Biochemist: Which surface of the target does this antibody Fv cover? The target is a Big-1 domain-containing protein from Polyangium, possibly just one domain of it.

Target: MRSFLVYTLGFCLIPLAACSSGEVACTLIATVSVTVEVVDGTGAPVTDADLTYTVNGGPSKPCEQVFENSYDCGTEEAGDFVITANRDASTKTASVTVTADECHVIGQTLTMTID

Starting Fv: VH: EVQLQESGPSLVKPSQTLSLTCSVTGDSVTSGYGSWIRKFPGNKLEYMGYINLSGGTGYHPSLKSRISITRDTSKNQHYLQLSSVTTEDTATYYCANKGLLYWGEGTLVTVSA VL: DIVLTQSPATLSVTPGDSVSLSCRASQSVSRYLHWYQQKSHESPRLLIKYASTLHSGIPSRFSGSGSGTDFTLSINSVETEDFGMYFCQQLIEPIATFGGGTKLEIK

In silico complex, binder last:
Amino acid sequence: MRSFLVYTLGFCLIPLAACSSGEVACTLIATVSVTVEVVDGTGAPVTDADLTYTVNGGPSKPCEQVFENSYDCGTEEAGDFVITANRDASTKTASVTVTADECHVIGQTLTMTID
Amino acid sequence: EVQLQESGPSLVKPSQTLSLTCSVTGDSVTSGYGSWIRKFPGNKLEYMGYINLSGGTGYHPSLKSRISITRDTSKNQHYLQLSSVTTEDTATYYCANKGLLYWGEGTLVTVSA
Amino acid sequence: DIVLTQSPATLSVTPGDSVSLSCRASQSVSRYLHWYQQKSHESPRLLIKYASTLHSGIPSRFSGSGSGTDFTLSINSVETEDFGMYFCQQLIEPIATFGGGTKLEIK
């Protein structure tokens, strides 16, 4: 739960509803591009998966397992993400587009299911 | 993996402009804030300024009249220019990416007549 | 500007001691505070990000705590490789500031 959007409860200089590109107070944080929670078919946490990602068809990079079944995939990277989860013989993919404002990427959250 | 390397002159004369290049591999110069930092003799660190995702810049107030940070996305580089240098600008200069998560190795710049 | 005050300026210890380093901000920085180690002739090494998150590859004897204005870096059982300078740095504003540093030295 560490690298949320700039507007999380931990910090926002102005209310999210009042934030605009012309008046947004930026921070020097490094925003996670995609946060992935991995579960099995019953919804139980999966902590032994190996996750990687690509951006715009580029090189495969590892996601960082931050806590139990939560992974951070990319930092301040924008573009078309493909997330690949591997667990034993199972492989699953998910796709998401990450955009940015004038300060940071707009982080995305995914849930991936793999048995 | 992300790697940053500073390059430029190691010796600059007073009143000249110091120009440094930060070359980035394994990441894009538009992914997060690009930054310049310097360490003075005596181990004091000073954040000089940034260039953000959209190309907007911000500078330390004491440097605002003589600093410029720019970038070239096609070369995946960002640049520092510091004009009208004095011997008090002698420092090790670092570039950084994604805020301050990734740092270059640093380059010592001596300002001397 | 946000001023970060580190104390003590110098901390002399024997390997095996446990220590705490303080960083105090002149105004709240929430959890937006990093800790760095810097040894002679090296780049700063990120230890703790966002007050309490251990950076990848950093030994678990390092930990961080605090929020708002008062922050602590703790080293449990100092090893000989831990001697050097330690800096805190706020990132709540795009123009960062650094503390003056704490020198950790052998007794």
């Amino acid at each position: 739960m560490r690298s949320f959007l700039v507007y999380t409860l931990g910090f926002c200089l102005i209310p999210l509803a009042a934030c605009s590109s012309g008046e947004v107070a930026c921070t020097l944080i490094a925003t996670v591009s995609v946060t992935v929670e991995v579960v099995d078919g019953t919804g139980a946490p999966v902590t032994d998966a190996d996750l990687t990602y690509t951006v715009n068809g580029g090189p495969s990079k590892p996601c960082e397992q931050v806590f139990e079944n939560s992974y951070d995939c990319g930092t301040e990277e924008a573009g078309d993400f493909v997330i690949t989860a591997n667990r034993d013989a199972s492989t699953k993919t998910a796709s998401v587009t990450v955009t940015a404002d004038e300060c940071h990427v707009i982080g995305q959250t995914l849930t991936m299911t793999i048995d | 993996e992300v790697q940053l390397q500073e390059s430029g002159p190691s010796l600059v004369k007073p009143s000249q402009t110091l120009s440094l290049t930060c070359s980035v591999t394994g990441d894009s110069v538009t992914s997060g804030y690009g930054s310049w930092i310097r360490k003075f003799p005596g181990n004091k660190l000073e954040y000089m300024g940034y260039i953000n995702l959209s190309g907007g810049t911000g500078y330390h107030p004491s440097l605002k009249s003589r600093i410029s940070i720019t970038r070239d996305t096609s070369k995946n580089q960002h640049y520092l220019q510091l004009s009208s240098v004095t011997t008090e600008d002698t420092a090790t200069y670092y570039c950084a990416n994604k805020g301050l998560l990734y740092w270059g190795e640093g380059t010592l710049v001596t300002v001397s007549a | 500007d946000i001023v970060l005050t580190q104390s003590p300026a110098t901390l002399s210890v024997t390997p095996g001691d446990s220590v705490s380093l303080s960083c105090r901000a002149s105004q709240s920085v929430s959890r937006y505070l990093h800790w760095y180690q810097q040894k002679s002739h090296e780049s700063p090494r990120l230890l703790i990000k966002y007050a309490s998150t251990l950076h990848s590859g950093i030994p678990s004897r390092f930990s961080g705590s605090g929020s708002g204005t008062d922050f602590t870096l703790s080293i449990n059982s100092v090893e000989t490789e831990d001697f050097g300078m330690y800096f805190c740095q706020q990132l709540i504003e795009p123009i960062a500031t650094f503390g003056g540093g704490t020198k950790l030295e052998i007794k």

Structural biologist: Mostly loops, around C26–A30, T75–E77 and E102–H104, mixing hydrophobic and acidic side chains. Target residues are unprefixed, while H: and L: mark the heavy and light chains, each numbered sequentially. All structures and binding effects here are computed, not measured.

Biochemist: What do L:S30T and L:Y32F do together?

Structural biologist: The variant is less likely to bind, by the model. In CDR-L1, L:Y32 lies against I29, while L:S30 has no stable partner. The variant cannot be placed reliably, so neither swap can be singled out.

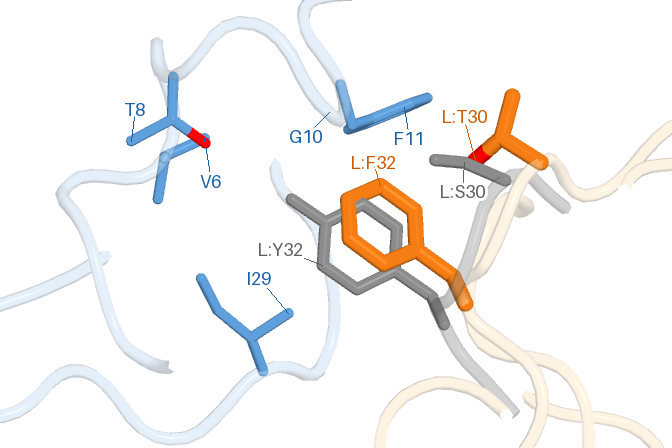
L:Y32F and L:S30T overlaid on the earlier pose near I29, with old side chains gray, new ones orange and target residues blue. Here and below, any dashes link polar atoms that lie close in one sampled model; the text follows the consensus of the predictions, so the two can differ.

Biochemist: And H:S54K, in CDR-H2?

Structural biologist: It is predicted to bind more tightly and becomes the parent sequence. Both residues touch E102, and H:S31 loses its hydrogen bond to the E76 backbone. A longer side chain may fit better here, though the contacts don't show why.

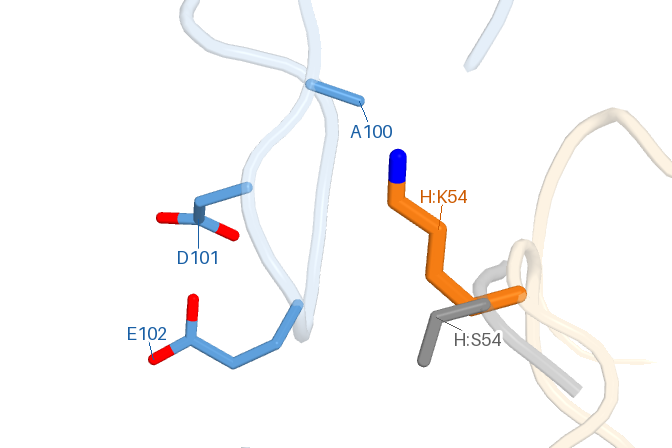
H:S54K beside A100, D101 and E102.

Biochemist: What about H:L101W, in CDR-H3?

Structural biologist: That gives a poorer predicted binder. Leucine rests against A30; tryptophan also reaches T75, and further contacts appear elsewhere. Those gains leave the decline unexplained.

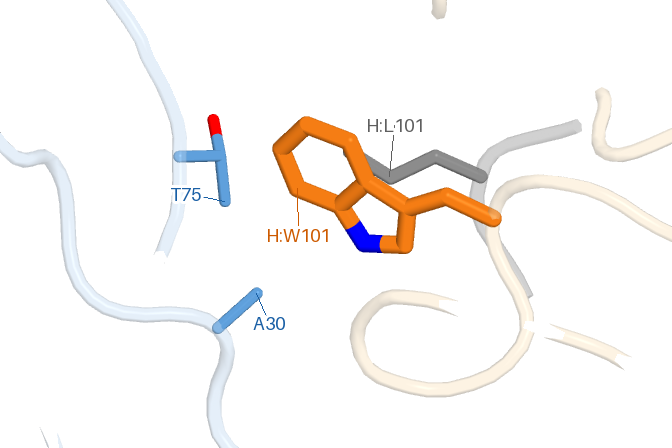
H:L101W with A30 and T75.

Biochemist: Suppose we combine H:N52F and H:G99A?

Structural biologist: The variant is far less likely to bind, by the model. H:N52 grazes E102 and H:G99 grazes L28, but after the swaps no dependable pose emerges. Both add bulk, so crowding at either is possible.

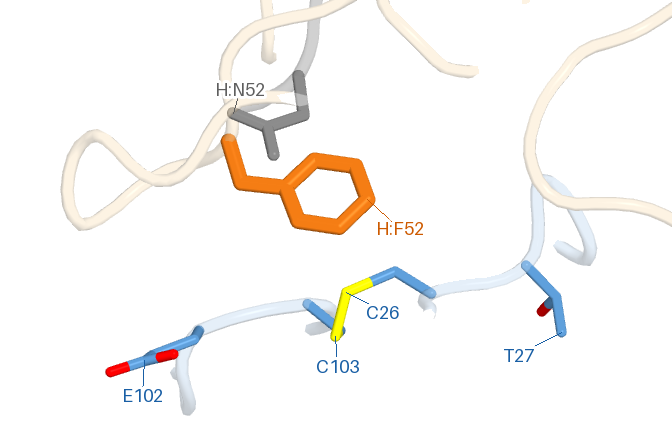
H:N52F near C26, T27, E102 and C103.

Biochemist: How does H:L100K fare?

Structural biologist: It is predicted to bind much more weakly. This CDR-H3 leucine meets L28, and with lysine the complex cannot be modelled confidently. A charge is probably costly against that hydrophobic side chain.

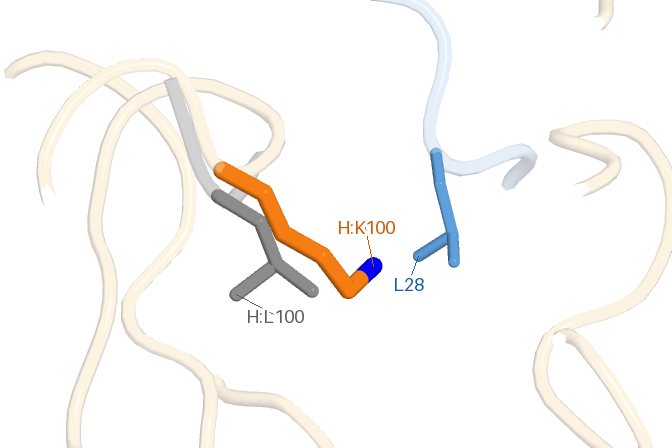
H:L100K next to L28.

Biochemist: And H:Y33E with L:Q89L?

Structural biologist: A poorer predicted binder, in a different pose. The CDR-H1 tyrosine contacts L28 and H104, whereas glutamate meets I29, and the CDR-L3 swap loses a faint touch on L28. An acid may suit this patch badly, but either swap could be responsible.

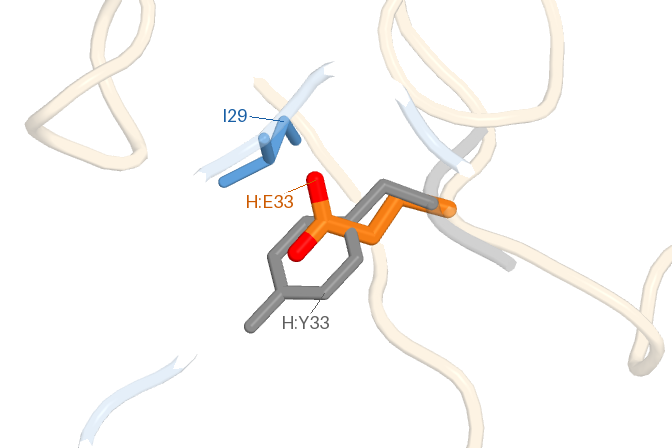
H:Y33E near I29, with the old binder overlaid on the new pose.

Biochemist: What if H:Y33L accompanies H:G58Y?

Structural biologist: This pair is predicted to bind more tightly, and both join the parent sequence. H:L33 keeps L28 and trades H104 for C26 and C103, nonpolar neighbors that suit leucine. In CDR-H2, H:Y58 reaches E23 and A25, where glycine had no lasting contact. H:Y50 and H:S31 gain hydrogen bonds to the target backbone, while L:L91 loses one. The credit cannot be divided between the swaps.

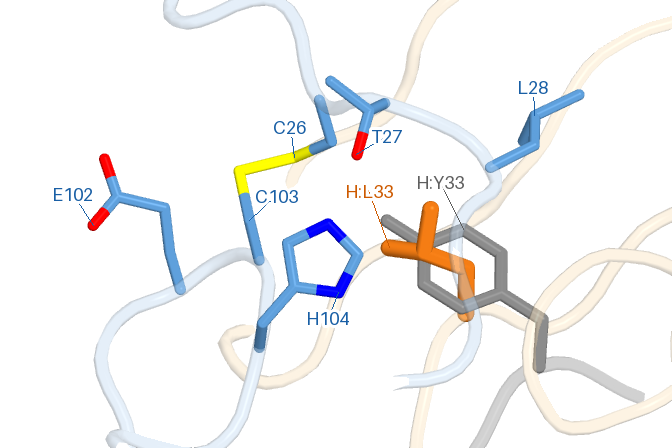
H:Y33L among C26, L28, C103 and H104.

Biochemist: Does L:E93S, in CDR-L3, matter?

Structural biologist: Predicted binding is about the same. Neither residue engages the target consistently, so the parent sequence stays.

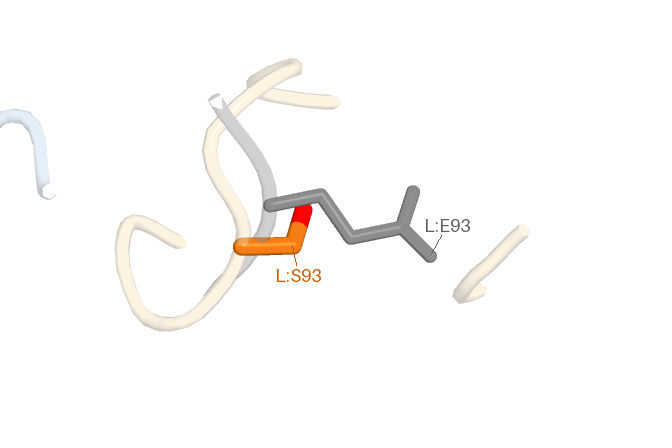
L:E93S, with no target residue close enough to draw.

Biochemist: What happens with H:K98N, in CDR-H3?

Structural biologist: The variant is a far poorer predicted binder. Lysine hydrogen-bonds to the T75 backbone and lies along T75 and E76; asparagine only skims them and A30. The contacts of H:L33 with C103 and H:L100 with L28 also go. Lysine's reach, and perhaps its charge near this acidic loop, seem important.

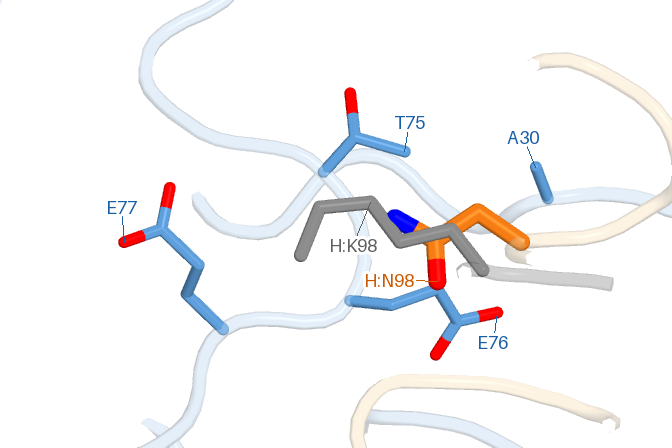
H:K98N with A30, T75, E76 and E77.

Biochemist: And H:L100F?

Structural biologist: It is more likely to bind, by the model, and is carried forward. Phenylalanine keeps the L28 contact, and H:Y50 now meets L28 too. Unlike lysine, the ring presumably gives L28 a broad nonpolar face to rest against.

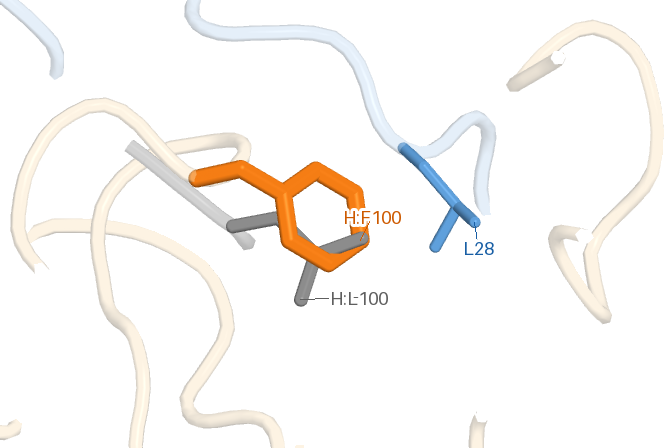
H:L100F beside L28.

Biochemist: What about its neighbor, with H:G99Y?

Structural biologist: Predicted binding is weaker. Glycine just brushes L28, I29 and A30. Tyrosine contacts L28, A30, E76 and H104 and hydrogen-bonds to the C103 backbone. However, H:L33 loses L28, H:L53 loses H104 and H:S31 loses its hydrogen bond, suggesting that the ring displaces its neighbors.

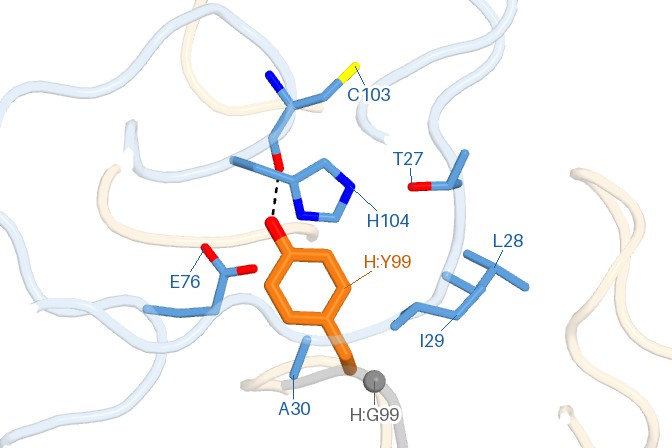
H:G99Y among L28, A30, E76, C103 and H104.

Biochemist: How about H:G34S together with L:E93S?

Structural biologist: The model finds it about as likely to bind. Position H:34, in CDR-H1, stays off the target, and L:93 only grazes L28 with either side chain. Neither swap is kept.

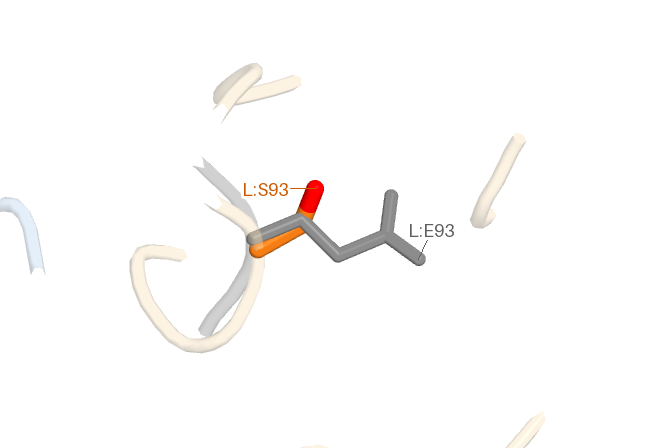
L:E93S in the double variant, with no target residue near enough to show.

Biochemist: And L:H55F, in CDR-L2?

Structural biologist: Predicted binding hardly moves. Neither ring has a persistent partner on the target, and histidine stays.

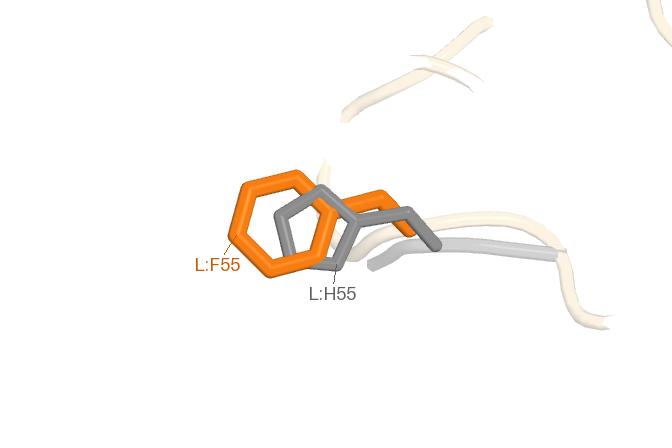
L:H55F, with no target residue within drawing range.

Biochemist: What does H:Y58W do?

Structural biologist: It makes a comparable predicted binder and is not retained. Tryptophan gives up tyrosine's contacts with E23 and A25. The framework salt bridge from H:K64 to E23 also goes, as does H:Y50's hydrogen bond to V24, so this edge appears to contribute little.

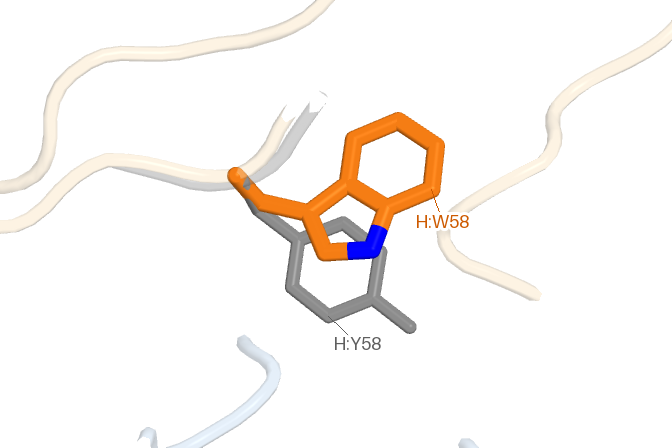
H:Y58W, with the old binder overlaid on the new pose and no target residue close enough to draw.

Biochemist: And H:N52Q, in CDR-H2?

Structural biologist: It is predicted to bind about as tightly, so asparagine remains. Asparagine touches E102, while the longer glutamine meets C26 and hydrogen-bonds to the V24 backbone. H:Y50 loses its own bond to V24, so the changes may cancel.

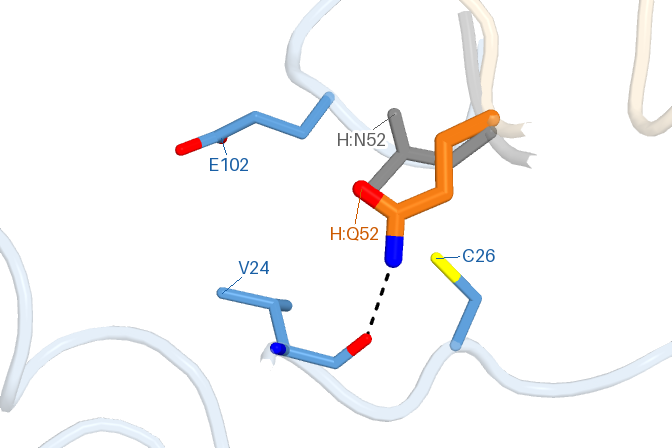
H:N52Q with V24, C26 and E102.

Biochemist: What comes of H:Y58N?

Structural biologist: No real change in predicted binding, and tyrosine stays. The E23 and A25 contacts and the H:K64 salt bridge again disappear, while H:L101 gains T75. That hints that H:Y33L mattered more in the earlier pair, though it is never tested alone.

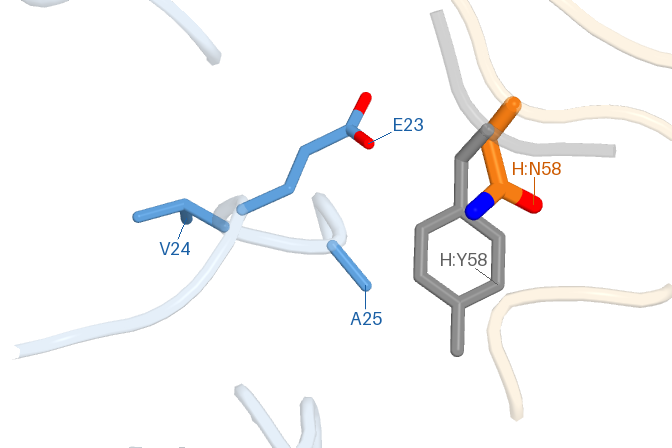
H:Y58N near E23, V24 and A25.

Biochemist: And H:K54I?

Structural biologist: An equally good predicted binder, more or less, so lysine stays. Isoleucine contacts E102 just as lysine does. Lysine's advantage over serine may therefore come from size rather than charge.

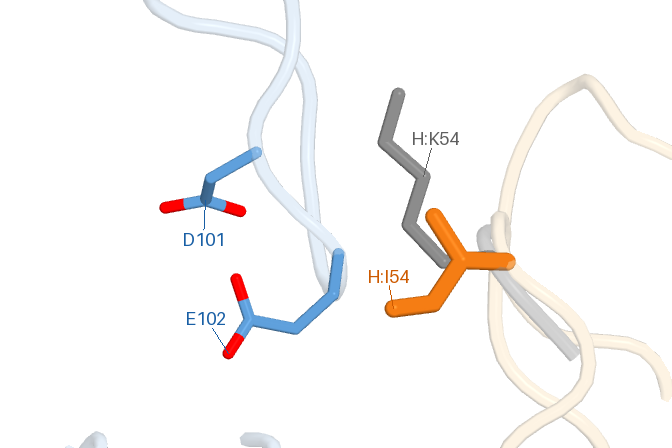
H:K54I beside D101 and E102.

Biochemist: Which design comes out best overall?

Structural biologist: The one carrying H:Y33L, H:S54K, H:G58Y and H:L100F. It is a far better predicted binder than the starting Fv, with a moderately confident modelled interface.

Final Fv: VH: EVQLQESGPSLVKPSQTLSLTCSVTGDSVTSGLGSWIRKFPGNKLEYMGYINLKGGTYYHPSLKSRISITRDTSKNQHYLQLSSVTTEDTATYYCANKGFLYWGEGTLVTVSA VL: DIVLTQSPATLSVTPGDSVSLSCRASQSVSRYLHWYQQKSHESPRLLIKYASTLHSGIPSRFSGSGSGTDFTLSINSVETEDFGMYFCQQLIEPIATFGGGTKLEIK

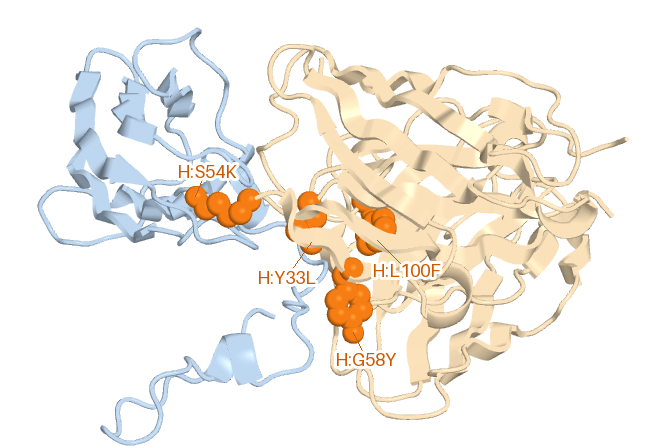
The final complex, with the target pale blue, the binder pale orange and side chains that differ from the start as orange spheres.

Biochemist: So what does this target want from a binder?

Structural biologist: The predictions favor a hydrophobic pocket around L28, with phenylalanine at H:100 and leucine at H:33, supported by H:Y47, H:Y50 and L:L91. L:Y32 and L:Y50 cover I29, and H:L53 lies along E102–H104. The model also prefers a long lysine at H:98 to reach the T75 backbone, and something larger than serine at H:54, charged or not.

Positions H:58, L:55 and L:93 look tolerant, and H:52 accepts either amide. Avoid lysine at H:100, asparagine at H:98, and large rings in place of H:G99 or H:L101, where extra contacts come with weaker predicted binding.